# Side-chain swaps in a nanobody directed at SigV

The binder covers a largely helical surface of the RNA polymerase sigma factor SigV from Mariniblastus fucicola, where hydrophobic side chains lie among charged ones. All structures and binding outcomes here are computed rather than measured.

Target: MTQPITASELAQLLDLHANPLRLFAAQWSNSPDDCVQEAFVQLAAQTFKPEQPLSWLYQVVRRRALNDLRGSKRRTDRERQIARPDLVTSNPADQLMVHEEHQRIQKSLDSLPAESRELIVLRIWSGLKWSEIGELTGCSSSAAQRRFVLALSMMKESLESKCLTKRK

Starting nanobody: QVQLVESGGGLVQPGRSLRLSCAASGYDFSNYAMAWYRQAPGKQRELVASILPEGLTNYADSVKGRFTISRDNGKNTVYLQMNSLKPEDTAVYYCNVGLSDYWGQGTQVTVSS

Numbering is sequential along each chain, without an antibody scheme. Swaps always refer to the binder, and each variant is built on and compared with the running best, initially the starting nanobody.

## 1. L56→N and L99→V

L56→N with L99→V is predicted to be unfavorable for binding SigV. In CDR2, L56 only grazes target L152, whereas L99 in CDR3 nestles among target P20, E101, H102, I105 and W125. The shorter valine may underfill this pocket, but the variant has no reliable modelled pose to confirm it.

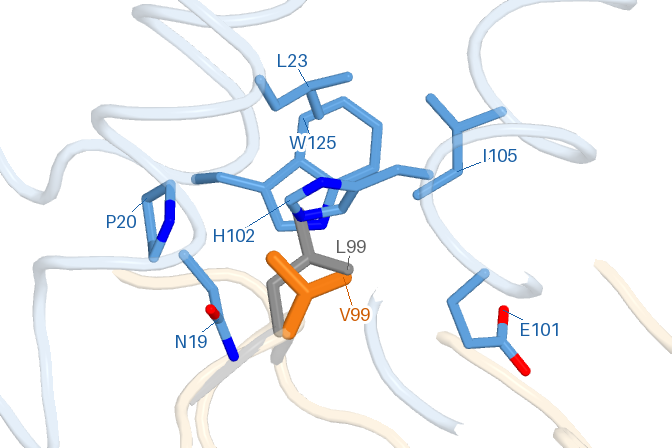
L99→V near target P20, I105 and W125, with the old side chain gray, the new one orange and target residues blue. Each close-up shows one of several predicted models, with close polar atoms joined by dashes; the text follows the consensus of the predictions, so the two can differ.

## 2. Y27→I and E54→N

The expected effect of Y27→I and E54→N on affinity is strongly detrimental. Y27 in CDR1 merely brushes target L16, but E54 in CDR2 forms a salt bridge with target R123. Neutral asparagine cannot replace that charge pairing, a plausible cause, although the variant's placement is uncertain.

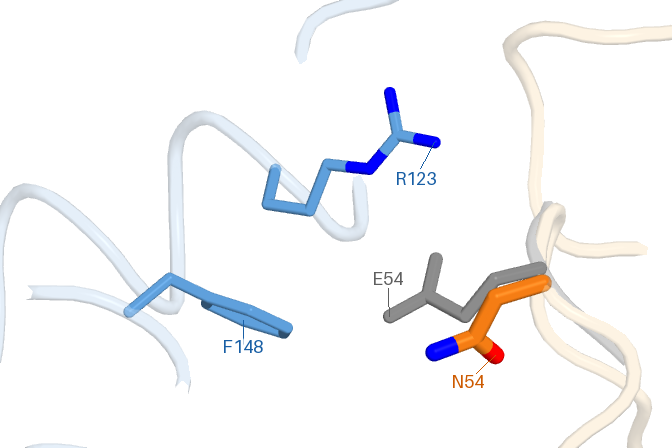
E54→N, laid onto the earlier design's pose, near target R123 and F148.

## 3. L99→F and Y102→V

If L99→F and Y102→V are made, the binder is predicted to bind far better. F99 keeps leucine's pocket partners and reaches target L23, though the backbone hydrogen bond to target N19 goes. V102, also in CDR3, meets target D15 and L16 as tyrosine did.

Binder P53 gains target R123, while framework Y37 loses target M97 and framework R45 its salt bridge to target D94. A fuller pocket may explain the gain, but neither swap is isolated. Both are carried forward.

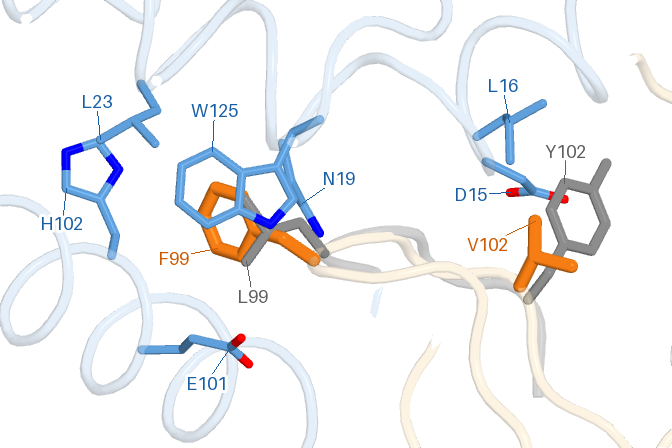
L99→F and Y102→V among target D15, L16, L23, H102 and W125.

## 4. L52→Y, E54→D and F99→G

L52→Y, E54→D and F99→G, placed in the running best, shift predicted binding sharply for the worse. L52 in CDR2 rests on target I124. Aspartate shortens the reach toward target R123, and glycine removes the pocket-filling ring. That removal is the likeliest cause, though no trustworthy complex emerges.

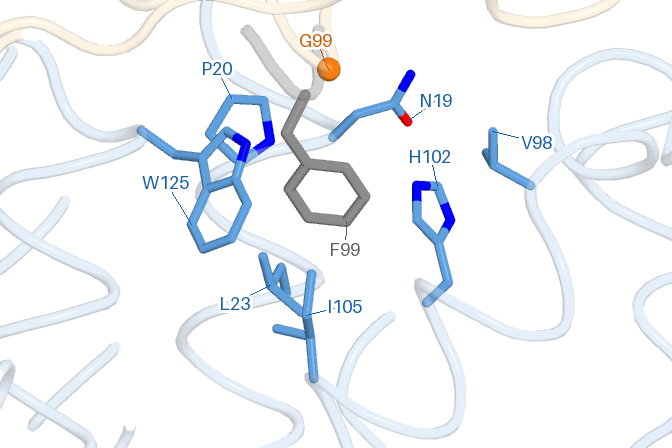
F99→G near target P20, L23, I105 and W125.

## 5. Y32→G, L52→E and D101→T

Once Y32→G, L52→E and D101→T are introduced, the modelled interaction weakens greatly. Y32 in CDR1 hydrogen-bonds to target H17 and touches G127, while D101 in CDR3 bonds to target D15 and N19. The variant deletes the ring and replaces the leucine beside target I124 with a charge. Without a dependable pose, these effects cannot be separated.

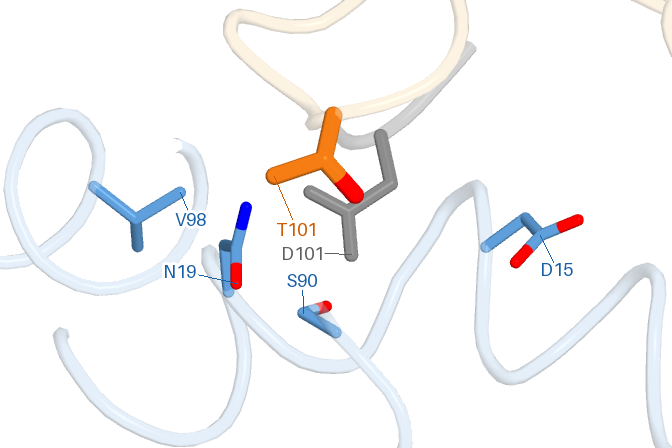
D101→T, laid onto the earlier design's pose, near target D15 and N19.

## 6. L52→Y and D101→Y

Predicted binding improves after L52→Y and D101→Y. Y52 touches target W125 as well as I124. Y101 keeps the backbone hydrogen bond to target D15, exchanges the bond to N19 for packing, and extends to target D94 and V98. Binder P53 loses its contact with target R123.

Removing a negative charge beside target D15 probably helps, as may the broader aromatic surfaces. Both swaps join the running best.

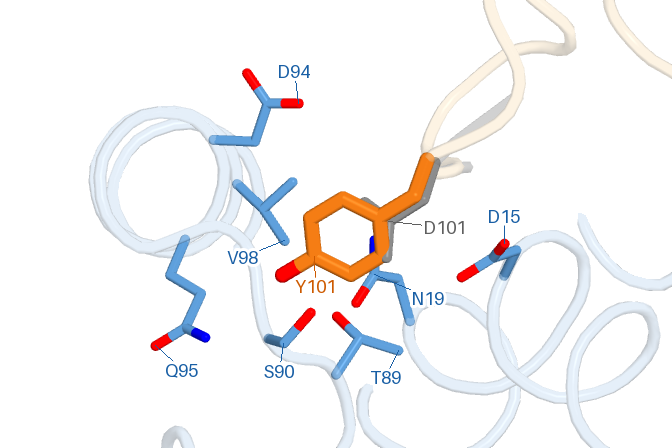
D101→Y among target D15, N19, D94 and V98.

## 7. Y32→F and E54→R

Y32→F with E54→R is computed to be highly unfavorable. Phenylalanine lacks the hydroxyl available for bonding to target H17, and arginine puts a positive charge where E54 pairs with target R123. Repulsion is a reasonable inference, but the binder cannot be placed with confidence.

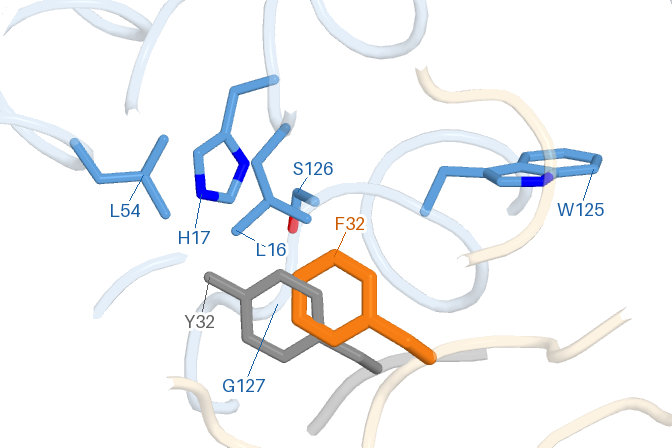
Y32→F near target L16, H17 and G127.

## 8. Y32→N and Y52→A

Little effect on affinity is expected from Y32→N and Y52→A. N32 gives up target L16 and H17 and only skims the stretch from I124 to G127. A52 makes no lasting contact, and binder E54 packs less against target R123.

Binder A33, however, gains packing and a backbone hydrogen bond with target I124, which may compensate. Neither tyrosine appears indispensable, but the running best is unchanged.

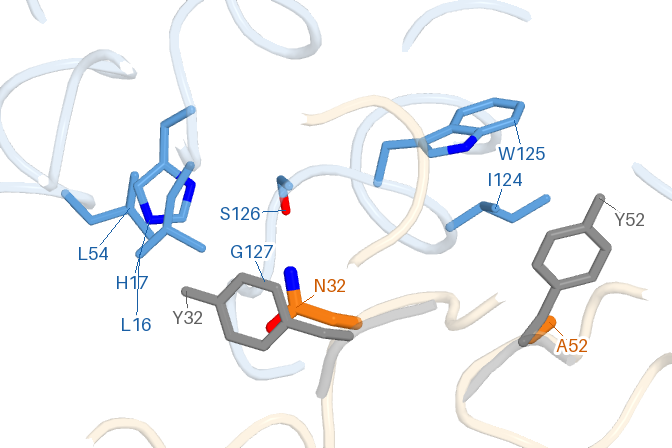
Y32→N and Y52→A near target L16, H17, I124 and W125.

## 9. N31→P and Y101→H

If N31→P and Y101→H are made, the binder is expected to bind far worse. P31 in CDR1 still touches target G127. H101 retains target D15 and N19 but no longer reaches D94 or V98. Binder Y37 loses a hydrogen bond to target E101, and Y27 and F29 replace Y32 against target L16. The smaller ring and a proline-constrained loop could both contribute.

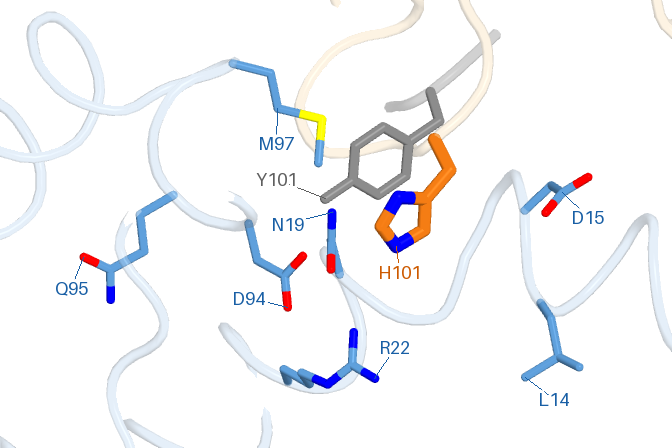
Y101→H near target D15, N19 and D94.

## 10. P53→I and F99→Y

P53→I and F99→Y, added to the running best, shift computed binding unfavorably. I53 in CDR2 leans on target R123, which proline scarcely reaches. Y99 keeps the ring's partners and adds a hydrogen bond to target H102. These contacts do not explain the decline; burying a hydroxyl or losing proline's rigidity might.

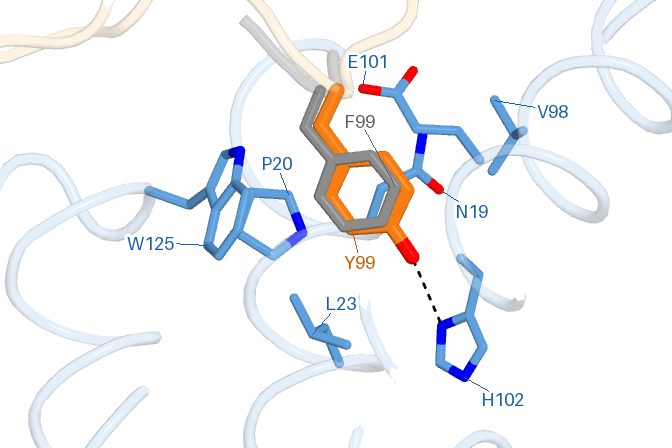
F99→Y among target P20, L23, H102 and W125.

## 11. Y52→R and S100→N

Once Y52→R and S100→N are introduced, the predicted interaction weakens severely. Arginine replaces a ring lying on target I124 and W125, and asparagine enlarges a small CDR3 residue lying against target L16. Misplaced charge or crowding is possible, but no convincing pose is available to tell.

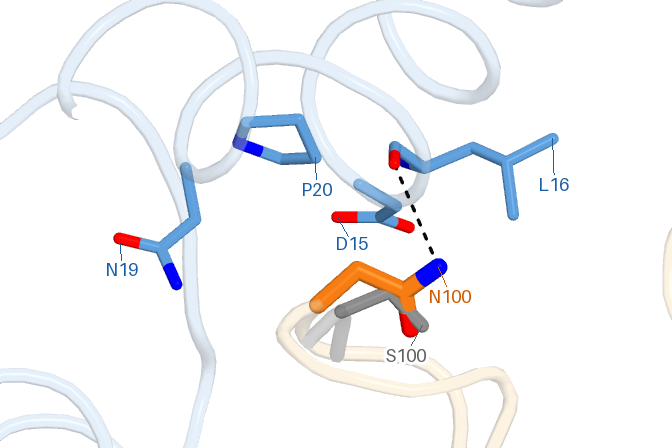
S100→N near target D15, L16, N19 and P20.

## 12. Y32→L and Y52→G

Modelled binding deteriorates after Y32→L and Y52→G. L32 keeps only target G127, and G52 has no persistent partner. Binder V2 and Y27 move onto target L16, with Y27 bonding to H17, but in CDR3, V97 loses target L16, F99 loses P20 and Y101 loses D94. This loosening of CDR3 may be why the outcome differs from variant 8.

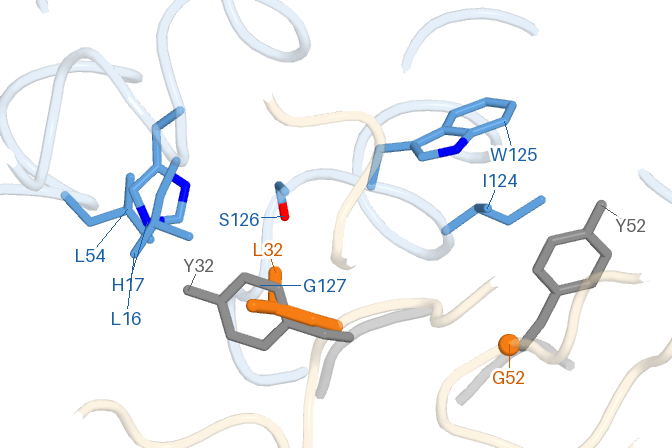
Y32→L and Y52→G near target L16, H17, I124 and G127.

## 13. N31→L and S100→K

N31→L with S100→K is predicted to be very unfavorable. Leucine replaces a polar residue against target G127, and lysine brings length and charge to the serine's place beside target L16. The complex is unresolved, but together with variant 11 this suggests limited room at binder position 100.

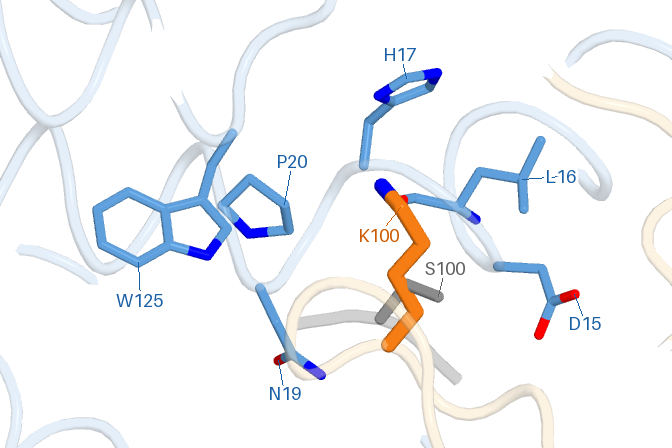
S100→K near target D15, L16, H17 and N19.

## 14. Y52→D, G55→E and G98→H

The expected effect of Y52→D, G55→E and G98→H on affinity is beneficial. D52 keeps target I124 but gives up W125, and CDR2 position 55 has no stable contact before or after. In CDR3, G98 hardly meets target W125, whereas H98 hydrogen-bonds to both target E101 and W125. Binder Y37 loses its own bond to target E101.

Histidine, able to donate and accept hydrogen bonds, offers the most visible explanation, though it is not tested alone. All three swaps are carried forward.

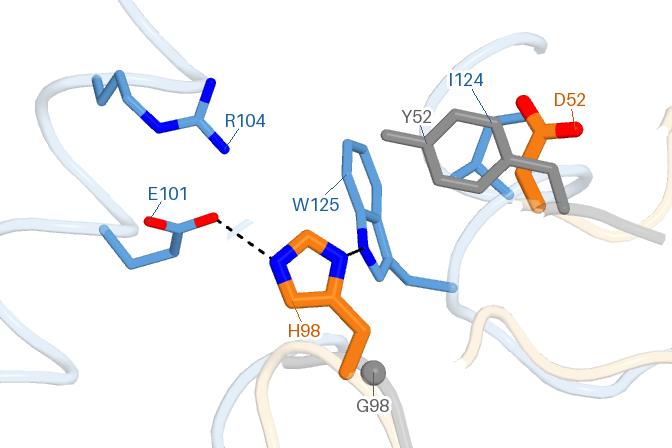
Y52→D and G98→H near target E101, R104, I124 and W125.

## 15. N31→E and V97→L

If N31→E and V97→L are made, the binder is computed to bind much worse. Glutamate adds charge beside target G127, and leucine lengthens a CDR3 side chain already touching target L16. Either might disturb a close fit, but the new contacts cannot be established.

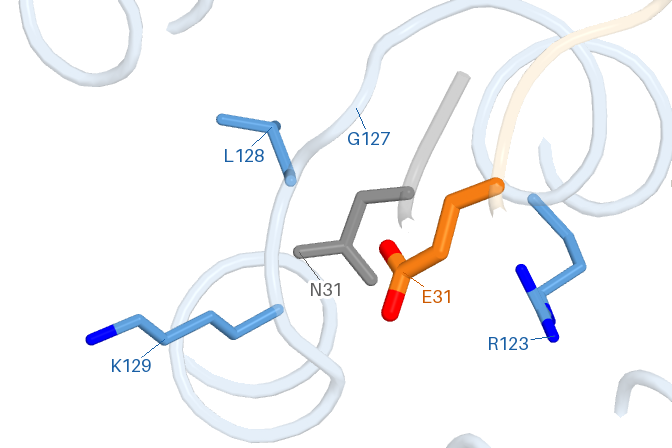
N31→E near target R123, G127, L128 and K129.

## 16. G26→K, Y32→M and S100→G

G26→K, Y32→M and S100→G, placed in the running best, shift predicted binding steeply downward. G26 in CDR1 lies just within reach of target Q12. Methionine cannot reproduce tyrosine's hydrogen bond to target H17, and glycine removes the serine side chain beside target L16. With no credible pose, the cause remains open.

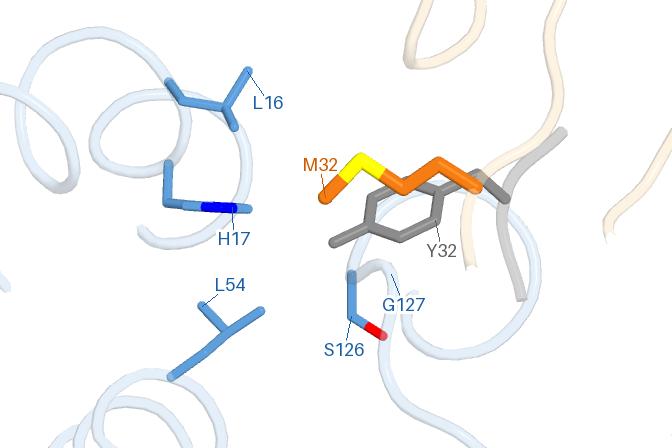
Y32→M near target L16, H17 and G127.

## 17. V97→S and F99→A

Once V97→S and F99→A are introduced, the modelled interaction weakens drastically. Serine makes the contact with target L16 polar, and alanine cannot span the pocket between target P20 and W125. Lost hydrophobic packing is the probable reason, although the pose is unreliable.

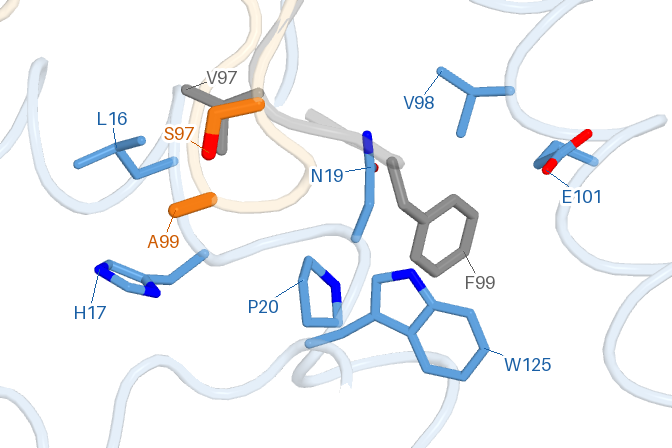
F99→A and V97→S, laid onto the earlier design's pose, near target L16, P20 and W125.

## The resulting design

Variant 14 is the best overall, with a confidently modelled interface and far better predicted binding than the start. It carries L52→D, G55→E, G98→H, L99→F, D101→Y and Y102→V.

Final nanobody: QVQLVESGGGLVQPGRSLRLSCAASGYDFSNYAMAWYRQAPGKQRELVASIDPEELTNYADSVKGRFTISRDNGKNTVYLQMNSLKPEDTAVYYCNVHFSYVWGQGTQVTVSS

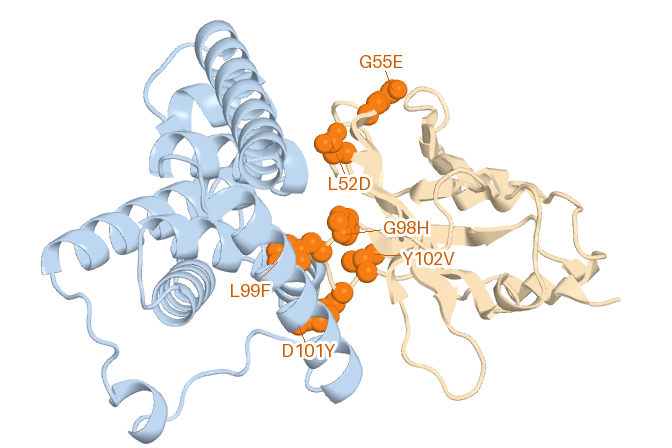
The whole final complex, with the target pale blue, the binder pale orange and side chains that differ from the start as orange spheres.

## What this target wants

Because swaps come in groups, these preferences are inferences. The predictions favor an interface centered on CDR3, with phenylalanine at binder position 99 filling the pocket lined by target P20, L23, I105 and W125. Beside it, they favor histidine at 98, bonding to target E101 and W125, and tyrosine at 101, reaching from target D15 to V98. The compact binder residues V97, S100 and V102 cover target L16.

Outside CDR3, the favored design keeps E54 paired with target R123, N31 against target G127 and Y32 bonded to target H17, while framework Y37, R45 and W103 cover target M97. Position 52 accepts varied chemistry, and Y32 can be replaced in at least one combination.

The predictions argue against shrinking binder position 99, enlarging 100, replacing N31 or V97, and removing or reversing the charge at 54. An extra hydrogen bond, as with Y99, does not by itself ensure better predicted binding.